Student: The target is an HMA domain-containing protein from Acetobacteraceae: MRFKIPNMACGGCAKGVTATVREVDPNAVVQVDLEQREVAVETKAADADTLDRALRDAGWKSERLAA

The starting antibody Fv has a heavy chain (HC) and a light chain (LC), each numbered sequentially: VH: QVQLVQSGAEVKKPGASVKVSCKASGYTSTYANVHWVRQAPGQGLEWMGYIYIFIGDTNYHQNFKDRVTMTRDTSISTAYMELSRLRSDDTAVYYCAREEVFFGDGEEFFPWGQGTTVTVSS VL: DIVMSQSPSSLSASVGDRVTITCKSSQSLYSRTYNANLLAWYQQKPGKSPKLLIYWASYRVSGVPDRFSGSGSGTDFTLTISSLQPEDFATYYCQQDDDSSTFGQGTKLEIK

Structure prediction before any mutation:
């Protein structure tokens, strides 16, 4: 599953996004594309709605992208 | 222009606790990690951990995780680090540093507080 | 813990010199998550707080003079000052900056 995160503008932001995802699933595979301000998440423990809610609750302006 | 102002110097006895404050001025965002780093006299920098201000989640270095507590009060833009069961080798300058995790302009900015001297002596 | 080793521990140099400081980590600092090496360089002057110069091995922070540059990958990293200025005499630290963090022991840069 993939998210656009317009306010992920720097290295510190990328770490914050990754930490938010790992709180939901410590075993999630996370790949950040800082240039596109996107994150790809592979998880067996959470669905896209759960991740989107966690990201938004942490203050990220996340938008789910079509798979 | 975020500035971090830390609480004043502390003198403690072994076995006591110390709580250092770090207040952000001119800024109200909660989307930041506040790191704590200490430096013993004449020594290098030692990372202790961080707190994510928005939800209060913490990540402590293994060497401190059973003695350190990091908290925050978002209503006064202040982070705290409490170190318990103090020893003489805890004598150091304690710094806070704010890692912004949201930038409106995309600029990396990582300000540090002025440091708080904690002296632990019998 | 990842061990960060700086070399040299101290260095004497003159204004105008090219200075190189190295940092070696006990493990690779490459992150597949960020496609970057998570290594930072700090400057600290006596009685002052540390100042971030470079993050992700080679990204210079805004306002840091362009005479400062970082390079390297994996376990071997270098901070270079291309033409030393009087205000550059300080102690320099590398930092591994992942889930947990570790600083090198520092390199003191002194006037020759």
């Amino acid at each position: 599953m993939r998210f656009k995160i317009p306010n992920m503008a720097c290295g510190g932001c990328a770490k914050g996004v990754t930490a938010t995802v790992r709180e939901v699933d410590p075993n999630a595979v996370v790949q950040v594309d800082l240039e596109q301000r996107e994150v790809a998440v592979e998880t067996k423990a959470a669905d896209a709605d759960t991740l989107d809610r966690a990201l938004r609750d942490a203050g990220w302006k996340s938008e789910r992208l079509a798979a | 222009q975020v500035q971090l102002v830390q609480s004043g110097a502390e003198v403690k006895k072994p076995g006591a606790s110390v709580k250092v404050s770090c207040k952000a001025s001119g800024y109200t965002s909660t989307y930041a990690n506040v790191h704590w780093v200490r430096q013993a006299p004449g020594q290098g920098l030692e990372w202790m951990g961080y707190i994510y201000i928005f939800i209060g989640d913490t990540n402590y270095h293994q060497n401190f995780k059973d003695r350190v507590t990091m908290t925050r009060d978002t209503s006064i833009s202040t982070a705290y680090m409490e170190l318990s069961r103090l020893r003489s080798d805890d004598t150091a300058v304690y710094y806070c540093a704010r890692e912004e995790v949201f930038f409106g302009d995309g600029e990396e900015f990582f300000p540090w507080g002025q440091g708080t001297t904690v002296t632990v002596s019998s | 813990d990842i061990v960060m080793s700086q070399s040299p521990s101290s260095l004497s140099a003159s204004v105008g010199d090219r200075v190189t400081i190295t940092c070696k980590s006990s493990q690779s600092l490459y992150s597949r998550t960020y496609n970057a090496n998570l290594l930072a360089w700090y400057q600290q002057k006596p009685g002052k707080s540390p100042k971030l110069l470079i993050y992700w091995a080679s990204y210079r922070v805004s306002g840091v003079p362009d005479r400062f540059s970082g390079s390297g990958s994996g376990t071997d990293f270098t901070l270079t000052i291309s033409s030393l200025q009087p205000e550059d005499f300080a102690t320099y630290y590398c930092q591994q900056d992942d889930d947990s963090s570790t600083f090198g022991q520092g390199t003191k840069l002194e006037i020759k």

Tutor: All the structures and effects we discuss are computed predictions, judged at the binding interface, rather than measurements.

Student: What does the mutation LC Y34D do?

Tutor: Predicted affinity decreases. LC Tyr34, in CDR-L1, lies against target Ala14 and Lys15 on a helix and Val32 on a strand. With aspartate, the model finds no reliable arrangement of the complex, so there are no new contacts to interpret. A short, charged side chain is presumably a poor cover for this largely nonpolar patch.

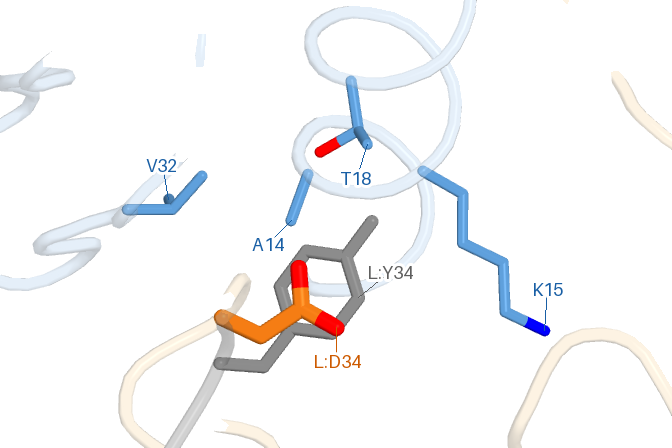
LC Y34D near target Ala14, Lys15, Thr18 and Val32, with the old side chain gray, the new one orange and target residues blue. Only one of the repeated predictions is pictured each time, with dashes for its possible hydrogen bonds; the text goes by what most predictions agree on, which may be fewer bonds.

Student: And valine at the same position, LC Y34V?

Tutor: This variant is also less likely to bind, by the model, and its placement on the target is again uncertain. Valine is nonpolar, so hydrophobicity alone seems insufficient. It may simply be too short to span the surface that the tyrosine ring covers.

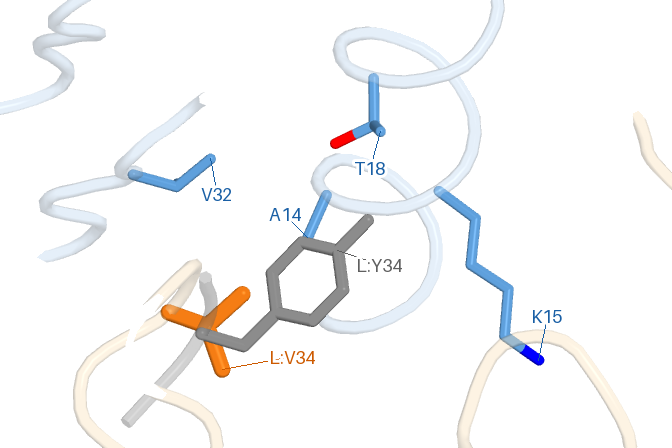
LC Y34V beside target Ala14, Lys15, Thr18 and Val32.

Student: How about LC W56L, in CDR-L2?

Tutor: It is expected to hurt. LC Trp56 rests on target Gly11 and Leu34. Glycine leaves the backbone exposed, and a broad, flat ring probably fits there better than branched leucine. The variant gives no trustworthy complex in which to check that idea. The starting design remains the parent sequence.

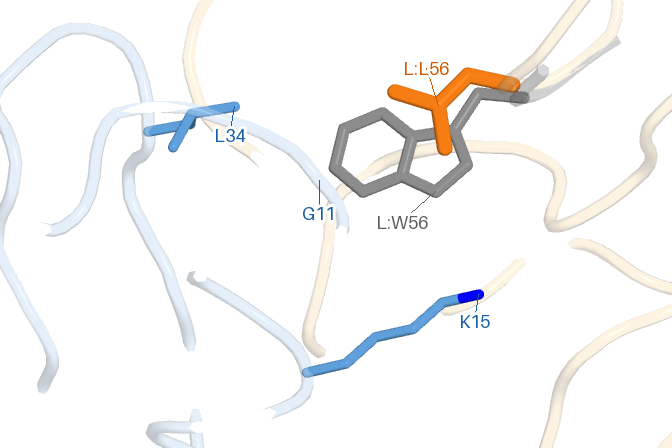
LC W56L overlaid on the parent's pose, with target Gly11, Lys15 and Leu34.

Student: What happens with HC V101L, in CDR-H3?

Tutor: Predicted binding is greatly improved. Valine contacts target Trp60, whereas leucine lies against target Lys15. Its extra reach may let it use the nonpolar stem of that lysine. Elsewhere, HC Tyr52 gains a hydrogen bond to target Glu23, so some of the benefit could come from a wider settling of the interface. This variant becomes the parent sequence.

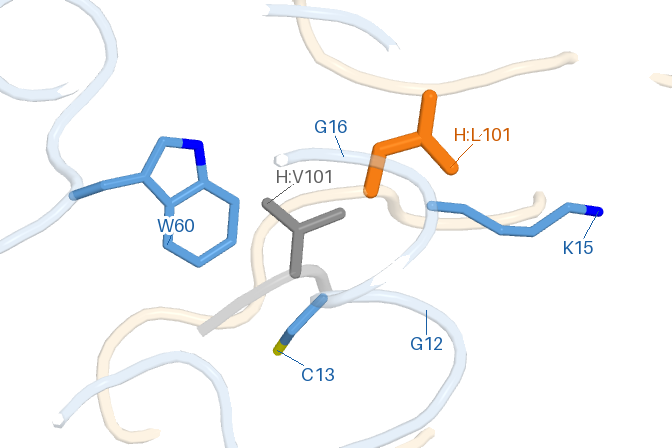
HC V101L among target Gly12, Cys13, Lys15, Gly16 and Trp60.

Student: In the same loop, what does HC E108Y do?

Tutor: Predicted binding is essentially unchanged. HC Glu108 only grazes target Cys10, while tyrosine settles against both Cys10 and Gly12. The added contact brings no clear advantage, a reminder that touching more of the target need not improve a design. Glutamate stays.

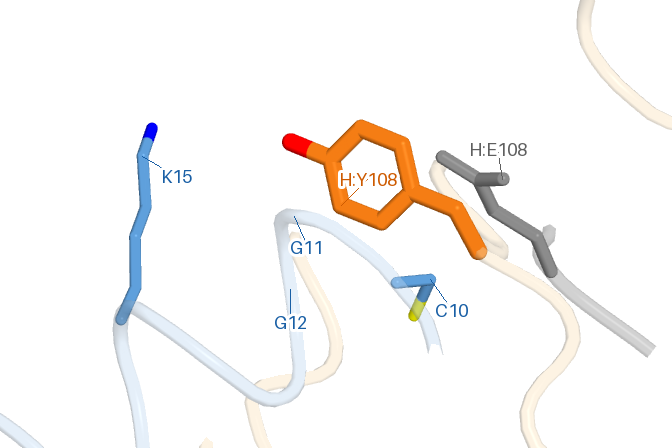
HC E108Y near target Cys10, Gly11, Gly12 and Lys15.

Student: What about LC T33S, in CDR-L1?

Tutor: That is a predicted loss. LC Thr33 leans on target Val30, and its backbone hydrogen-bonds to the backbone of target Val32. Serine keeps that backbone link and hydrogen-bonds to the Val30 backbone, but gives up the packing. Threonine's methyl group may be worth more here than the polar contact, so we keep it.

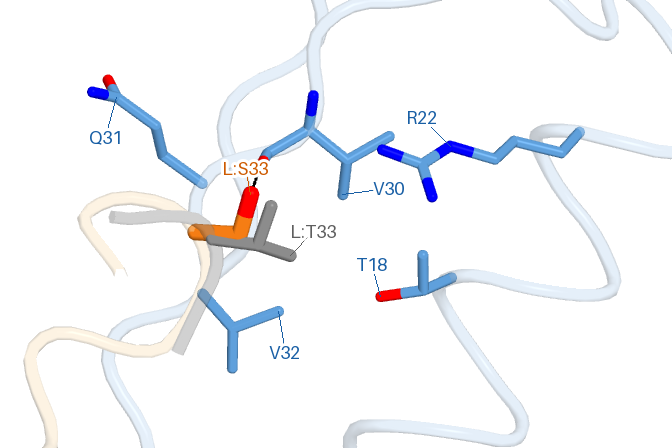
LC T33S alongside target Thr18, Arg22, Val30, Gln31 and Val32.

Student: How does HC E108G fare?

Tutor: Predicted affinity decreases. Glycine, like glutamate, hardly reaches target Cys10, so the local contacts don't explain it. Elsewhere, LC Tyr55 gains contact with Cys10, and HC Tyr52 loses its hydrogen bond to target Glu23. Glycine might loosen CDR-H3 and shift how the antibody sits. The parent sequence stays as it is.

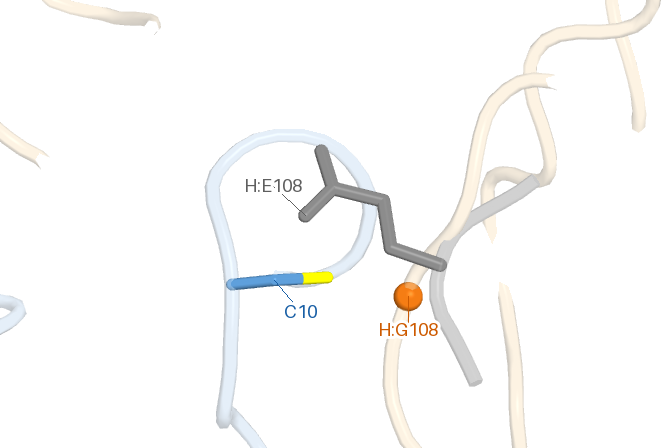
HC E108G with target Cys10.

Student: What does methionine do in LC Y34M?

Tutor: Predicted binding is sharply reduced. Methionine meets the same target residues as tyrosine, Ala14, Lys15 and Val32, although HC Phe54 loses its contact with target Glu23. The local contacts alone don't account for so large a drop. A rigid aromatic ring may fill this patch and steady the complex in a way that a flexible chain cannot. Tyrosine is retained.

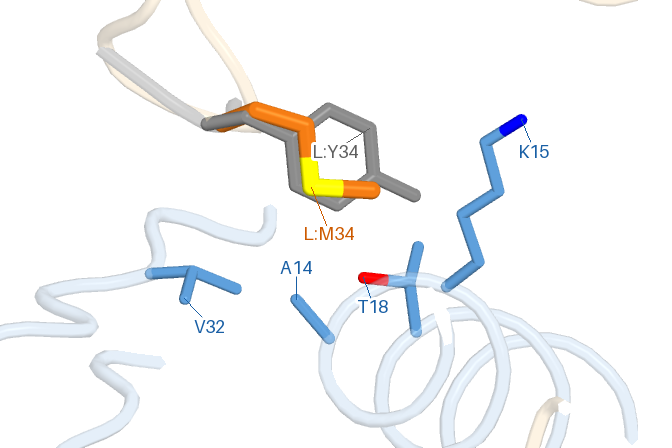
LC Y34M against target Ala14, Lys15, Thr18 and Val32.

Student: And HC F54R, in CDR-H2?

Tutor: This variant is more likely to bind, by the model. Phenylalanine lies against target Glu23 but offers no opposite charge. Arginine preserves the packing and adds a salt bridge to that glutamate, which is the likely source of the gain. HC F54R joins HC V101L in the parent sequence.

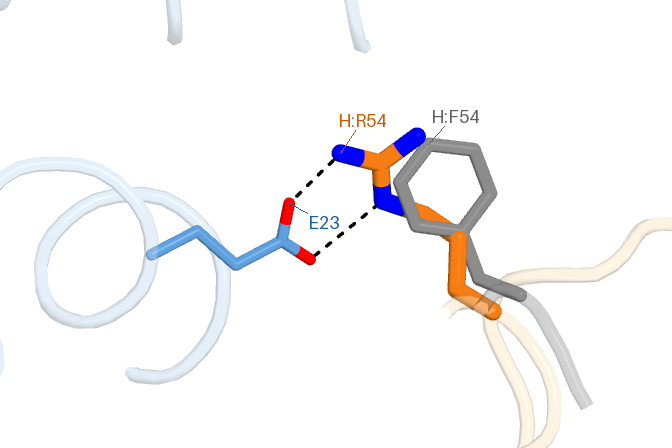
HC F54R next to target Glu23.

Student: What comes of the nearby mutation HC Y52F?

Tutor: Predicted affinity stays about level. HC Tyr52 contacts target Ala19 and Glu23 and hydrogen-bonds to the latter; phenylalanine, lacking the hydroxyl, keeps only Ala19. Meanwhile, HC Tyr31 gains contact with target Gly16 and a hydrogen bond to target Thr20, and HC Phe103 leaves target Gly12. These changes may offset one another, and the mutation is not carried forward.

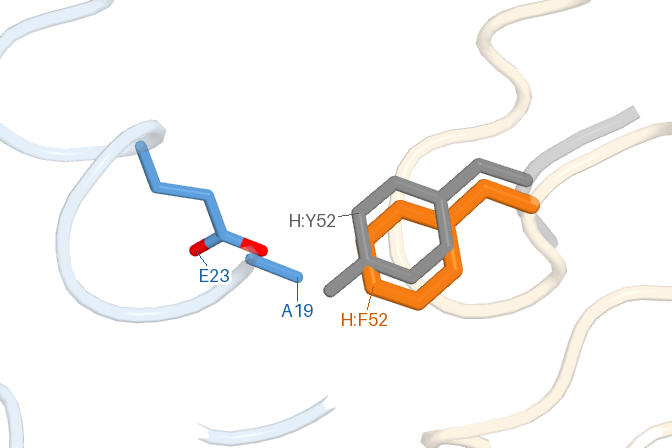
HC Y52F with target Ala19 and Glu23.

Student: What about proline in CDR-L2, LC Y59P?

Tutor: The model sees little difference in binding. LC Tyr59 rests on target Leu34 and hydrogen-bonds to target Glu35, while proline makes no lasting contact. LC Tyr55 also loses its packing and hydrogen bond with target Gly11, and LC Trp56 loses target Ala14. The contacts don't explain why all this is tolerated. The parent sequence keeps tyrosine.

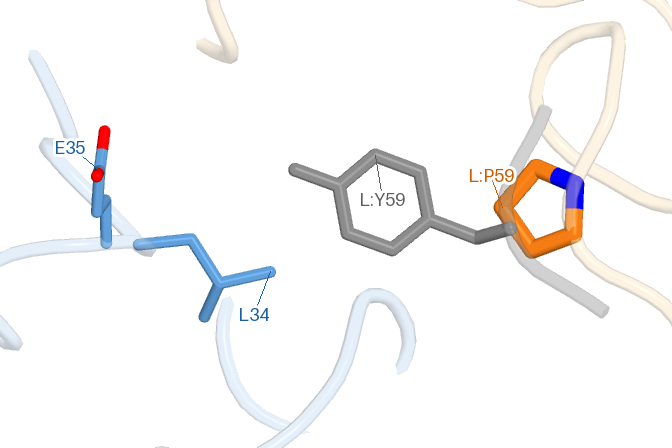
LC Y59P beside target Leu34 and Glu35.

Student: How does HC E108D compare with the parent sequence?

Tutor: It is expected to be roughly neutral. In this parent, glutamate touches target Cys10, and the shorter aspartate has no consistent target contact. Since tyrosine and aspartate are both tolerated and glycine is not, the position may matter more for loop shape than for a particular side-chain contact. Glutamate remains.

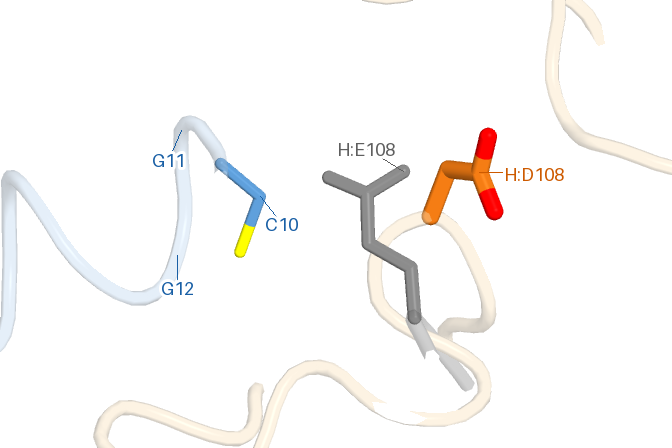
HC E108D near target Cys10, Gly11 and Gly12.

Student: What is the effect of HC E99Y, also in CDR-H3?

Tutor: There is no clear predicted gain or loss. HC Glu99 forms a salt bridge with target Lys15. Tyrosine instead lies against target Gly12 and Lys15 and hydrogen-bonds to the Gly12 backbone, as HC Glu108 now does too. This looks like an even trade of a charge pair for packing and hydrogen bonding, and the mutation is not kept.

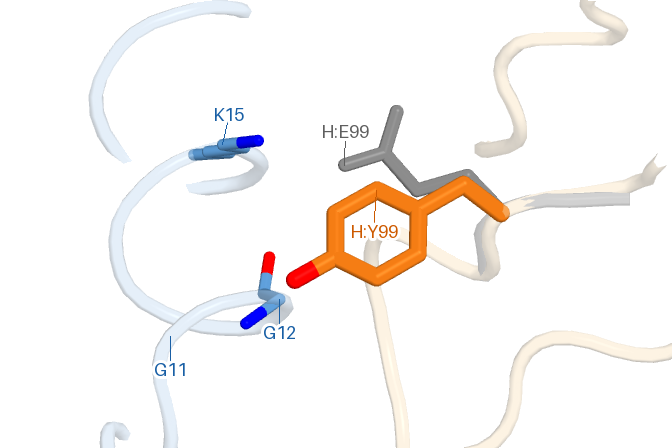
HC E99Y with target Gly11, Gly12 and Lys15.

Student: And arginine in CDR-L1, LC Y34R?

Tutor: That is a large predicted loss. Tyrosine here covers target Ala14, Lys15, Thr18 and Val32. Arginine keeps only Lys15, placing one positive charge beside another. HC Leu101 gains contact with target Gly16, and HC Glu108 trades target Cys10 for a hydrogen bond to the Gly12 backbone, while HC Phe103 loses target Gly12 and Cys13. Repulsion probably compounds the loss of the ring, and tyrosine stays.

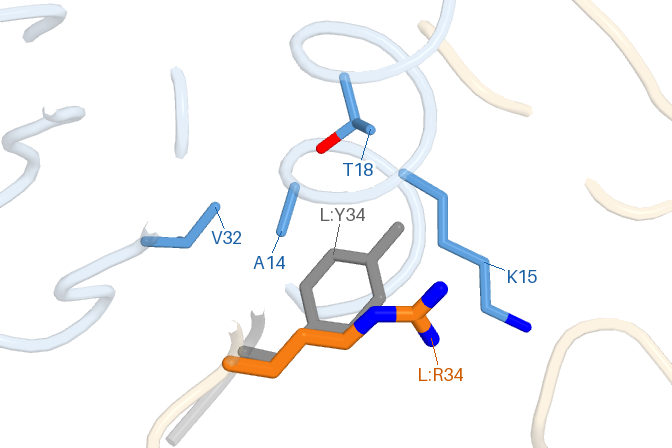
LC Y34R among target Ala14, Lys15, Thr18 and Val32.

Student: What does HC F103S do in CDR-H3?

Tutor: Predicted affinity increases. Phenylalanine presses on target Cys10, Gly12 and Cys13, whereas serine only brushes target Asn7, Cys10 and Cys13. However, HC Glu108 gives up its Cys10 contact and hydrogen-bonds to the backbone of target Gly11 and Gly12. These glycines begin a helix, where free backbone NH groups typically welcome a carboxylate. Removing the bulky ring may let the glutamate settle there. This variant becomes the parent sequence.

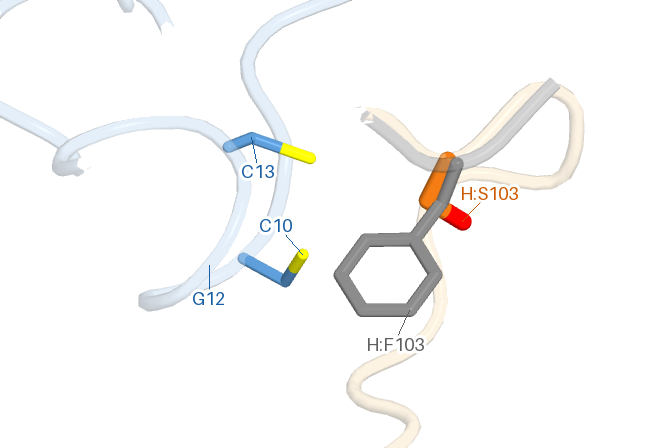
HC F103S beside target Cys10, Gly12 and Cys13.

Student: And its neighbor, HC F102M?

Tutor: By the model, it is about as likely to bind as the parent sequence. Phenylalanine contacts target Gly59 and Trp60, and methionine contacts target Ala58 and Trp60. HC Leu101 gains target Gly12, while HC Tyr52 and Ile55 lose their packing against target Glu23. Either large nonpolar side chain seems adequate beside Trp60, and phenylalanine stays.

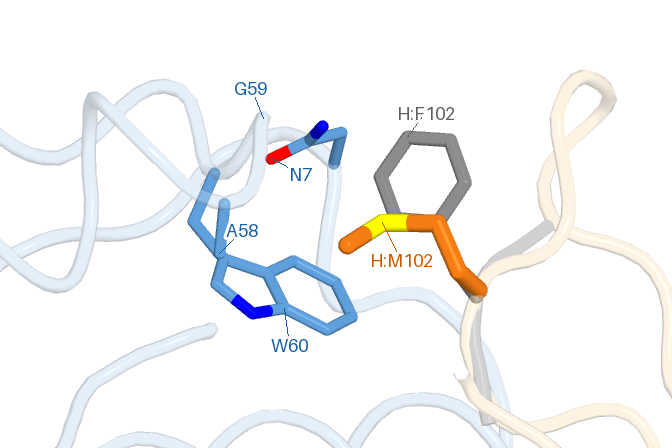
HC F102M near target Asn7, Ala58, Gly59 and Trp60.

Student: Which design comes out best overall?

Tutor: The one carrying HC V101L, HC F54R and HC F103S, with the LC unchanged. Its predicted binding is far better than that of the starting design, and its interface is modelled with confidence.

Its sequence is: VH: QVQLVQSGAEVKKPGASVKVSCKASGYTSTYANVHWVRQAPGQGLEWMGYIYIRIGDTNYHQNFKDRVTMTRDTSISTAYMELSRLRSDDTAVYYCAREELFSGDGEEFFPWGQGTTVTVSS VL: DIVMSQSPSSLSASVGDRVTITCKSSQSLYSRTYNANLLAWYQQKPGKSPKLLIYWASYRVSGVPDRFSGSGSGTDFTLTISSLQPEDFATYYCQQDDDSSTFGQGTKLEIK

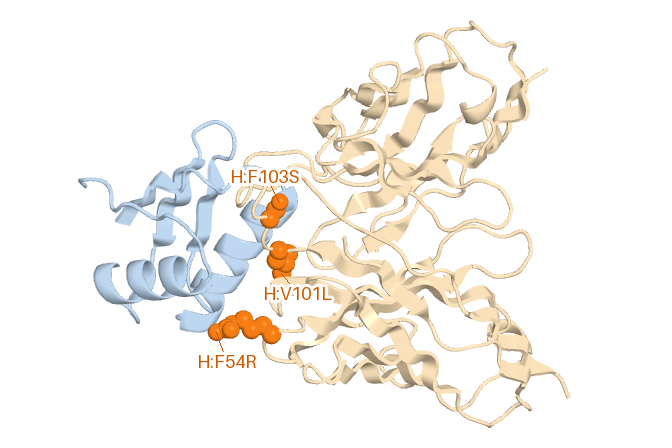
The whole final complex, with the target pale blue, the binder pale orange and the side chains that differ from the start as orange spheres.

Student: So what does this target want from a binder?

Tutor: The predictions favor aromatic cover from the LC. Above all, they favor LC Tyr34 across target Ala14, Lys15, Thr18 and Val32, along with LC Trp56 over target Gly11, Ala14 and Leu34. Threonine is preferred at LC 33, whose backbone pairs with target Val32.

Around the target's charges, they favor packing combined with an opposite charge. Target Lys15 has HC Leu101 against it and salt bridges to HC Glu99 and LC Asp97, though tyrosine serves about equally at HC 99. Target Glu23 is suited by HC Arg54. Near target Gly11 and Gly12, a small serine at HC 103 is favored, with HC Glu108 bonding to their backbone. HC 52, HC 102 and LC 59 tolerate the replacements tried.

The predictions argue against aspartate, valine, methionine or arginine at LC 34, leucine at LC 56, serine at LC 33 and glycine at HC 108.